Engineer: The target is the Tol-pal system protein YbgF from a Gammaproteobacteria bacterium: MELFEASRYAEALESFRELIISYPEGAYSADAYFWSGELYLVQQLFEDAREHYLVVVEKFIDHPRVADSLFKLGVLERALMNDQIANSYFSRVISEYPDTGAAELAKKSIEASNQKPN

The starting minibinder is: MEELLEKLEGIVADLRAFPNEQADEVADALAAKIEKMKKRIESGKGPSEEDIDLYKEAVIFLKALLRILPAADDEKVEGILDSAEEATDLLP

Here is the predicted structure of the unmutated complex.
């Protein structure tokens, strides 16, 4: 039986919001903000996505998801054609979180920016 | 409480069998918390209110995350969600 009134994304976002309300400094709060940002990004709701990634970066400054969120902010700004801002985020990932998967992806993203589209 | 831990370990195993990288990430995080709970029980301590809260939080997060994973196998997703609900019913 399918839920008549809700899509999977809307249900997930509602659940993440409830988790954040119930456990604002819980073990999964930063992850909830990050994944909410991912859901907004895939729907091309860029301002909502940015807002959620920024909460991770600014509020959970020592959390492992900060590197992922900085990379996603770079991807988001690249999608908005804000290449200077995007590369600034990618550079932060590389300098502040070396040896992470996010840093490797950020390096590749800067390399792609330096090569004009064919 | 050992019954609860066995249920959680089953959920971890189900997540690891799920063909999705994000499910593996959640399984790793959950397994780490299960190990901490096991060490507390082995030292002669019962589960604390904090342990129970951490589990409740983890279940809410798992339910949200599994809703957004690719729907290549909806029956497996629903099976894991059912297991998480059953584990919640074991809480006091």
């Amino acid at each position: 039986m399918e839920l008549f009134e809700a899509s999977r994304y809307a249900e997930a976002l509602e659940s993440f919001r409830e988790l954040i309300i119930s456990y604002p400094e819980g073990a999964y709060s930063a992850d909830a903000y990050f994944w909410s940002g991912e859901l907004y990004l895939v729907q091309q709701l860029f301002e909502d996505a940015r807002e959620h990634y920024l909460v991770v970066v600014e509020k959970f400054i020592d959390h492992p998801r900060v590197a992922d969120s900085l990379f996603k902010l770079g991807v988001l700004e690249r999608a908005l054609m804000n290449d200077q801002i995007a590369n600034s985020y990618f550079s932060r990932v590389i300098s502040e979180y070396p040896d992470t998967g996010a840093a490797e992806l950020a390096k590749k993203s800067i390399e792609a920016s330096n090569q004009k589209p064919n | 409480m050992e019954e609860l831990l066995e249920k959680l370990e089953g959920i971890v195993a189900d997540l690891r069998a799920f063909p999705n990288e994000q499910a593996d990430e959640v399984a790793d995080a959950l397994a780490a918390k299960i190990e901490k709970m096991k060490k507390r029980i082995e030292s002669g301590k019962g589960p604390s209110e904090e342990d129970i809260d951490l589990y409740k939080e983890a279940v809410i997060f798992l339910k949200a995350l599994l809703r957004i994973l690719p729907a290549a196998d909806d029956e497996k997703v629903e099976g894991i969600l059912d297991s998480a609900e059953e584990a919640t019913d074991l809480l006091p």

Analyst: All structures and outcomes here are computed predictions, with no experimental confirmation.

Engineer: The first step combines E57I, F61D and L69I. Would you keep this variant or drop it?

Analyst: Drop it; predicted binding suffers badly. In the starting design, our baseline, binder Glu57 lies against target Leu19 and the Tyr23 to Tyr28 loop, hydrogen bonding to the backbone of Ala27 and Tyr28. Binder Phe61 sits among target Phe16, Leu19, Tyr28, Asp31 and Trp35, while binder Leu69 makes a backbone hydrogen bond to target Arg8. The variant has no reliable placement. Lost hydrogen bonds and a charge in a largely hydrophobic patch are plausible causes.

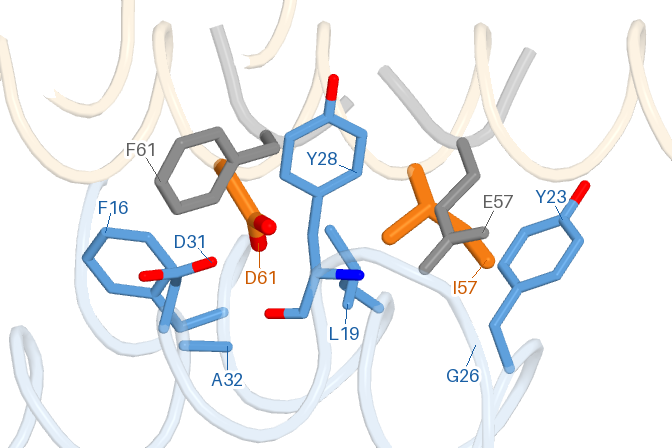
F61D and E57I overlaid on the earlier pose, with old side chains gray, new ones orange, and target residues including Phe16, Tyr28 and Asp31 blue. Only one of the repeated predictions is pictured each time, with dashes for its possible hydrogen bonds; the text goes by what most predictions agree on, which may be fewer bonds.

Engineer: I need a binder at least as good as the baseline. Does A64Y with L66E clear that bar?

Analyst: No, it is predicted to fall far short. Binder Ala64 fits against target Ser15 and Phe16, and binder Leu66 only grazes target Arg8. No convincing complex emerges. Tyrosine may be too bulky where the helices meet, though neither swap is isolated.

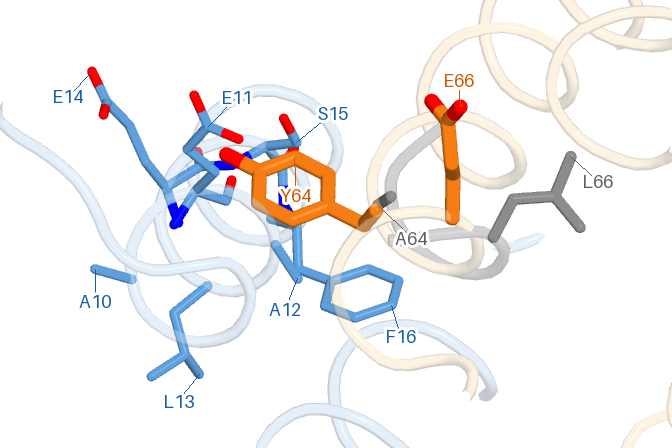
A64Y and L66E overlaid on the earlier pose, near target Ala12, Ser15 and Phe16.

Engineer: With E57M, F61M and A64K, does the binder become less sticky toward the target?

Analyst: Yes, much less sticky in the prediction, with no trustworthy pose. Methionine cannot reproduce binder Glu57's hydrogen bonds or Phe61's aromatic face, and lysine brings length and charge to the spot beside target Ser15 and Phe16. Any of these could contribute.

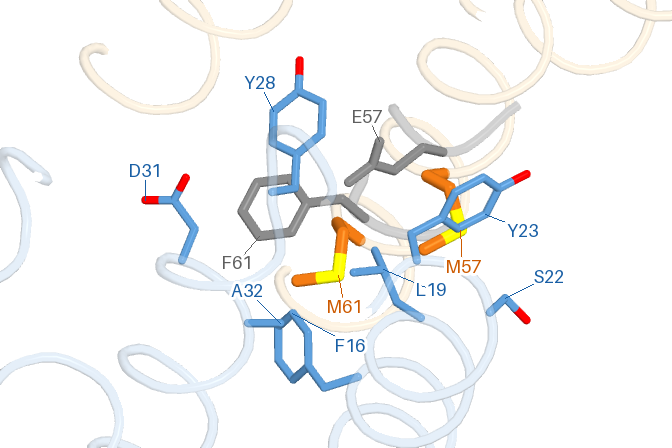
E57M and F61M overlaid on the earlier pose, near target Phe16, Leu19 and Tyr28.

Engineer: Would you keep D74L or drop it?

Analyst: Either way; predicted binding hardly shifts, so the baseline stays. Asp74, on the binder's fourth helix, forms a salt bridge with target Arg8, whereas leucine finds no lasting partner. That bridge appears dispensable.

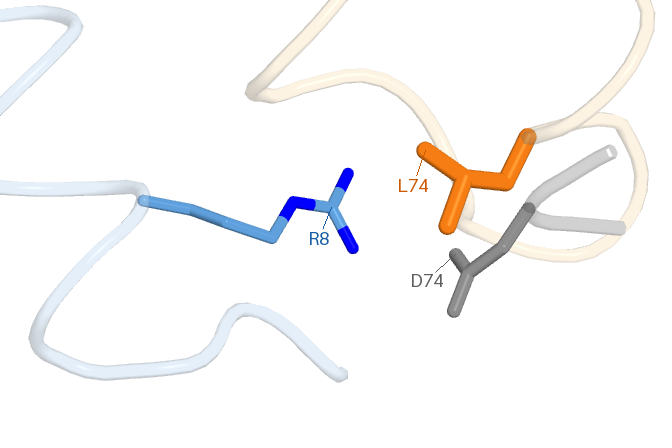
D74L beside target Arg8.

Engineer: Is D53F with I68E at least as good as the baseline?

Analyst: No, its computed binding falls far below it. Binder Asp53 only brushes target Tyr23, while binder Ile68 rests against target Leu39. The variant cannot be placed confidently. Putting a charge into that hydrophobic contact is a likely cost, but D53F may share the blame.

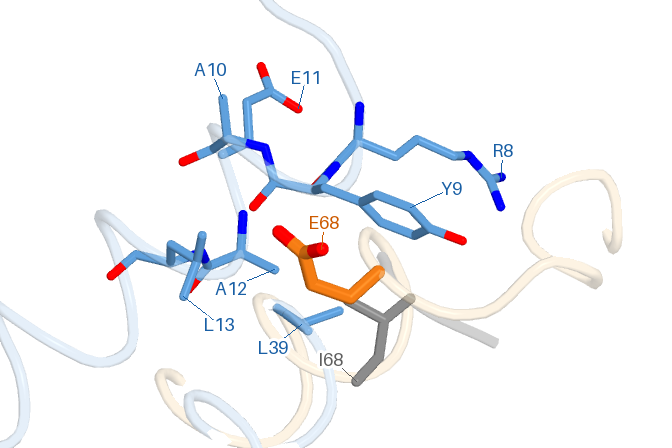
I68E overlaid on the earlier pose, near target Arg8, Ala12 and Leu39.

Engineer: Does L62I make the binder less sticky?

Analyst: No, it is modelled as about equally sticky, and the baseline stays. Neither side chain at this third-helix position holds a target contact. Binder Leu69's backbone hydrogen bond to target Arg8 disappears, apparently at little cost.

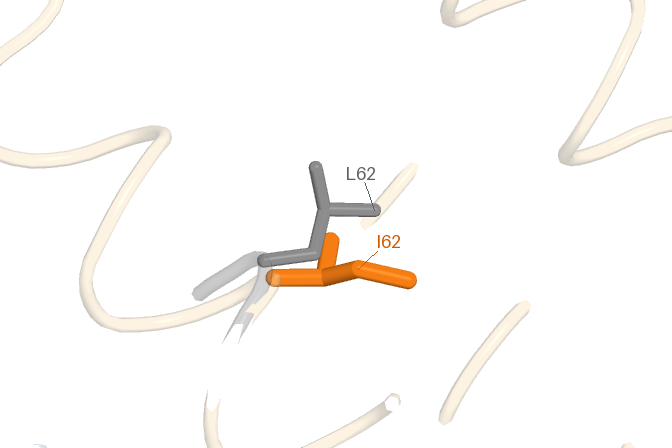
L62I, with no target residue near enough to show.

Engineer: The next step pairs K36R with A64G. Keep or drop?

Analyst: Keep it; predicted binding improves, and both swaps enter the baseline. Binder position 36, on the second helix, has no steady target contact before or after. Where binder Ala64 pressed against target Ser15 and Phe16, glycine lightly touches those residues and Ala12. Binder Ile60 gains packing with target Tyr23, and binder Ile68 with target Phe16, while binder Leu69 loses its bond to target Arg8. Removing the methyl group may let neighbors settle closer, although K36R could also contribute.

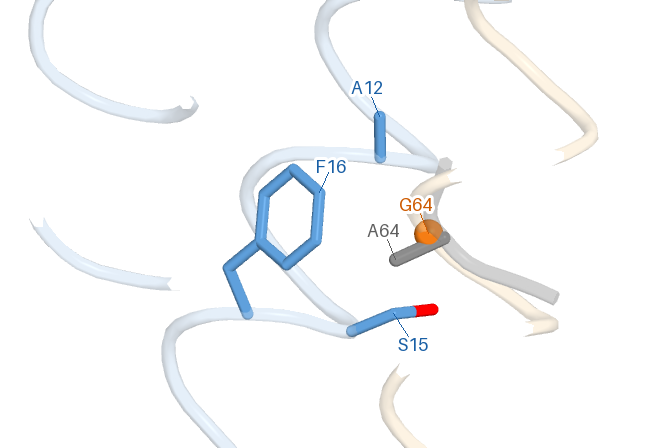
A64G facing target Ala12, Ser15 and Phe16.

Engineer: Does E25K clear the bar set by this baseline?

Analyst: Yes, it roughly matches it in the prediction, but is not carried forward. Neither residue at this second-helix site engages the target, which may explain why reversing the charge matters so little.

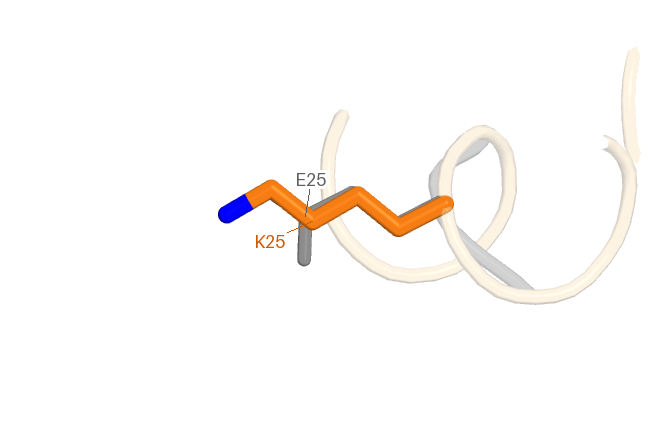
E25K, with no target residue near enough to show.

Engineer: With E57L and L65R, is the binder less sticky?

Analyst: Yes, it is predicted to be less sticky. Binder Leu57 still meets target Tyr23 and Tyr28, but loses glutamate's other packing and its hydrogen bonds to the loop backbone. The binder's new Arg65 lies against target Phe16 and Trp35, which leucine only skimmed. Binder Leu69 regains its bond to target Arg8, but binder Gln22 and Ile60 lose contacts with target Arg65 and Tyr23, respectively. The losses seem to outweigh the gains.

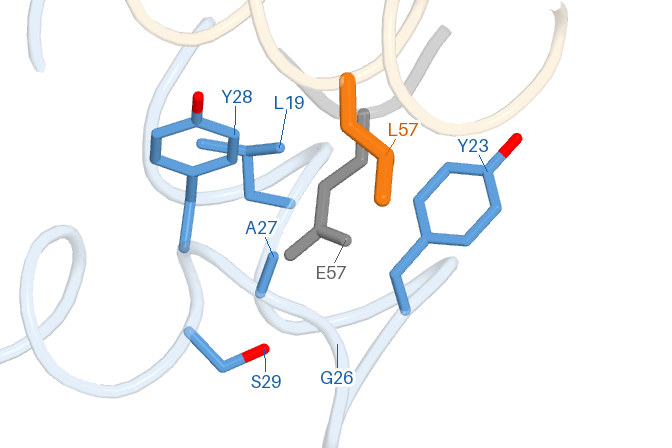
E57L beside target Leu19, Tyr23, Ala27 and Tyr28.

Engineer: Would you keep or drop L54E?

Analyst: Keep it; modelled binding improves, making this the baseline. This third-helix position merely trades a glancing contact with target Ala27 for one with Tyr28. Elsewhere, binder Gln22, Val26 and Leu65 gain packing against target Asp31, Tyr28 and Trp35, respectively, so the benefit looks indirect.

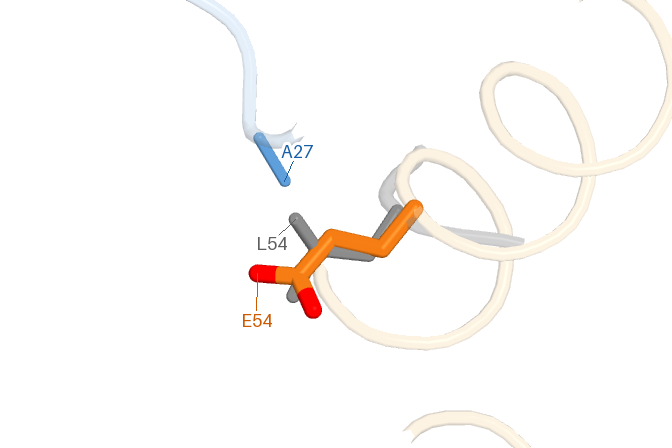
L54E near target Ala27.

Engineer: Do K45E, K63R and L69V together measure up to the baseline?

Analyst: Yes, they surpass it in the prediction, and all are carried forward. Binder Lys63 only grazed target Ser15, but arginine forms a salt bridge with target Glu18. In the binder's loops, position 45 still has no steady contact and position 69 still just brushes target Arg8. Binder Gln22 gains a hydrogen bond to target Asp31, while binder Leu65 loosens against target Trp35. The bridge is a plausible reason, but this step does not isolate it.

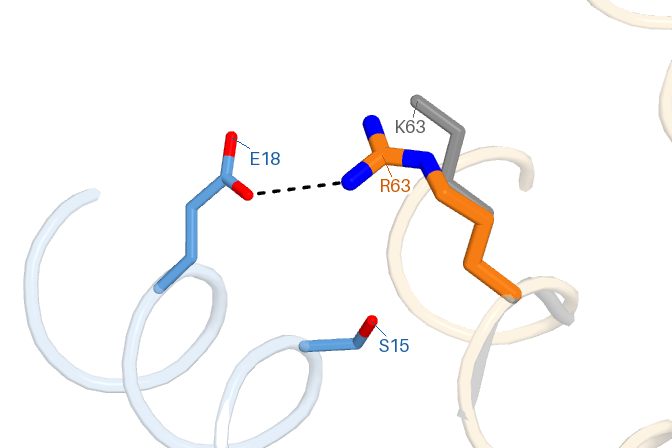
K63R with target Ser15 and Glu18.

Engineer: Does Y55F leave the binder less sticky?

Analyst: Yes, less sticky as computed. Neither ring at this third-helix position holds on to the target, and binder Ile68 even gains packing with target Phe16. The contacts do not explain why losing the hydroxyl hurts.

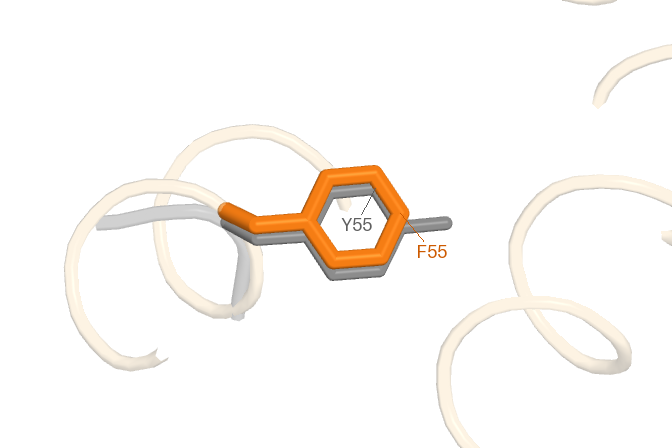
Y55F, with no target residue near enough to show.

Engineer: Is Q22E one to keep or drop?

Analyst: Drop it; predicted binding suffers. Gln22, on the binder's second helix, hydrogen bonds to target Asp31, Trp35 and Arg65. Glutamate leans on Trp35 and forms a salt bridge with that arginine, but puts a negative charge near Asp31. Binder Val26 also loses its packing with target Tyr28. The site seems to prefer a neutral amide that both donates and accepts hydrogen bonds.

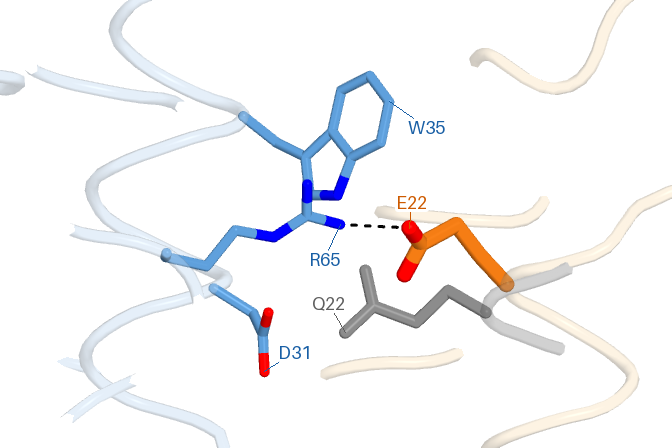
Q22E among target Asp31, Trp35 and Arg65.

Engineer: Is I34V at least as good as the baseline?

Analyst: Yes, it is predicted to be about level, so the baseline stays. Both side chains at this second-helix position lack steady target contacts, and the smaller one appears tolerated.

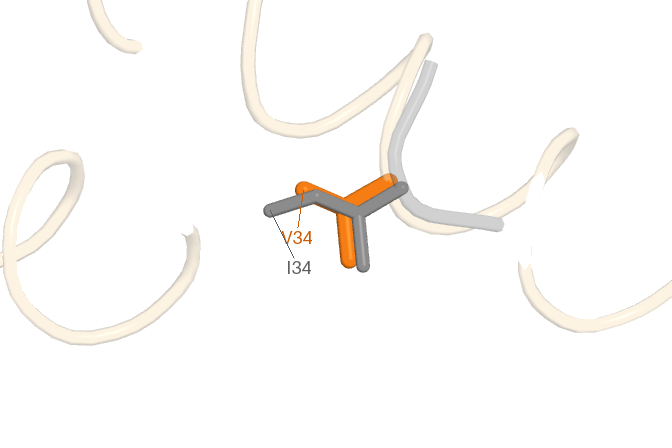
I34V, with no target residue near enough to show.

Engineer: With Q22E and L65F together, does the binder lose stickiness?

Analyst: Yes, a great deal in the prediction. Binder Glu22 again exchanges glutamine's hydrogen bonds for packing with target Trp35 and a bridge to target Arg65. Binder Phe65 presses on that tryptophan, where leucine lightly touched it and target Phe16. Binder Lys33 replaces Val26 against target Tyr28. The loss exceeds that of Q22E alone, suggesting L65F adds a cost.

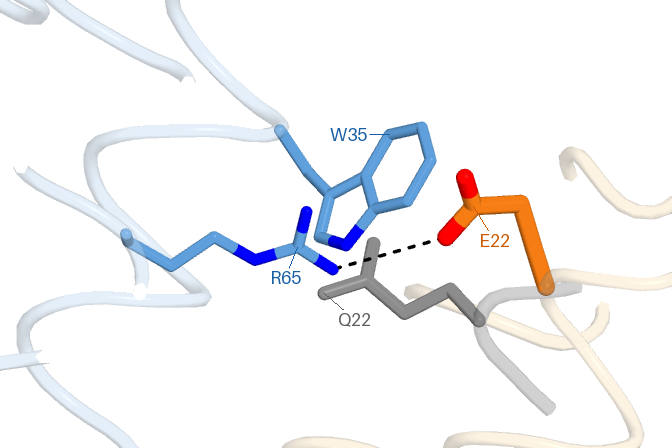
Q22E near target Trp35 and Arg65, with the old binder overlaid on the new pose.

Engineer: Would you keep Q22E with L91I, or drop it?

Analyst: Drop it; computed binding suffers greatly. Binder Glu22 bridges to target Arg65 but loses glutamine's hydrogen bonds and sits near negatively charged target Asp31. Binder Ile68 gains packing with target Phe16. Position 91, in a binder loop, has no steady contact either way, so the contacts leave the extra loss unexplained.

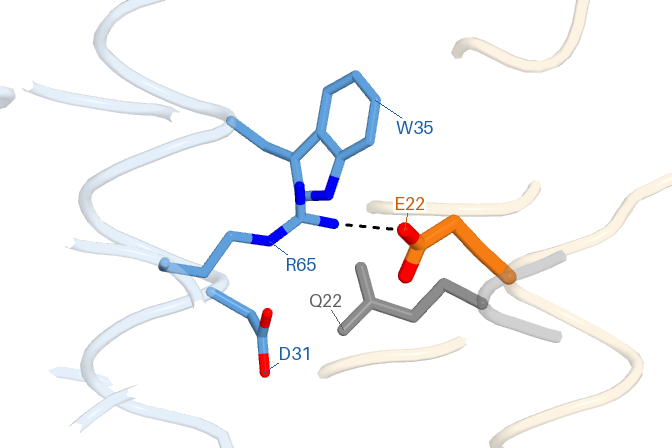
Q22E beside target Asp31, Trp35 and Arg65.

Engineer: Does the combination of R63K, G64E and V69L clear the bar?

Analyst: No, it is predicted to fall far short, with no dependable pose. It replaces the arginine that bridges to target Glu18, the valine near target Arg8, and the glycine facing target Ala12, Ser15 and Phe16. Binder Lys63 and Leu69 were compatible with a complex earlier, so I suspect mainly Glu64, crowding a tight space with a charge.

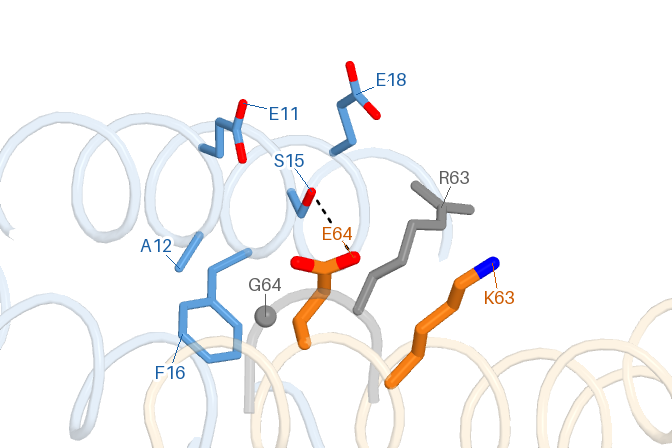
G64E and R63K near target Ala12, Ser15, Phe16 and Glu18.

Engineer: Does L65F alone make the binder less sticky?

Analyst: Yes, far less sticky in the prediction. Binder Leu65 only skims target Phe16 and Trp35. Phenylalanine packs against Trp35, but binder Gln22 loses its hydrogen bonds to target Asp31 and Trp35 and just rests against the tryptophan. Binder Ile68 gains contact with target Phe16. The larger ring may disturb the neighboring polar network.

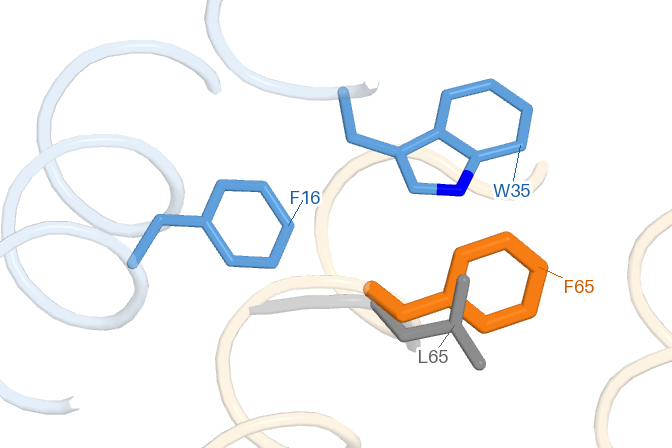
L65F against target Phe16 and Trp35.

Engineer: Which design is best overall?

Analyst: The one carrying K36R, K45E, L54E, K63R, A64G and L69V. It is predicted to bind far better than the start, with a confidently modelled interface: MEELLEKLEGIVADLRAFPNEQADEVADALAAKIERMKKRIESGEGPSEEDIDEYKEAVIFLRGLLRIVPAADDEKVEGILDSAEEATDLLP

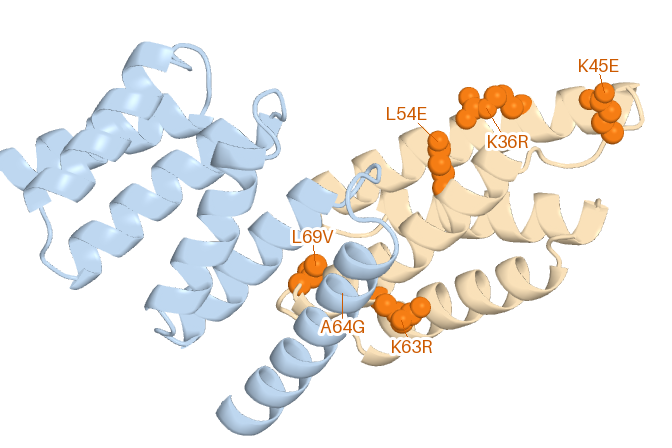
The final complex, with the target pale blue, the binder pale orange, and side chains that differ from the start as orange spheres.

Engineer: What does this target want from a binder?

Analyst: The predictions favor a third helix with hydrophobic side chains at binder positions 60, 61 and 68, covering target Phe16, Leu19, Tyr23, Tyr28, Trp35 and Leu39. They favor a tiny residue at binder position 64, with glycine in the best design. Around that patch, binder Glu57 bonds to the target loop backbone, binder Gln22 links target Asp31, Trp35 and Arg65, and binder Arg63 and Arg67 pair with target Glu18 and Glu11.

On the binder, single swaps argue against glutamate at 22 and phenylalanine at 55 or 65, and for glutamate at 54. Combined swaps suggest, less certainly, avoiding bulk at 64, negative charge at 61 or 68, and hydrophobic replacements for Glu57.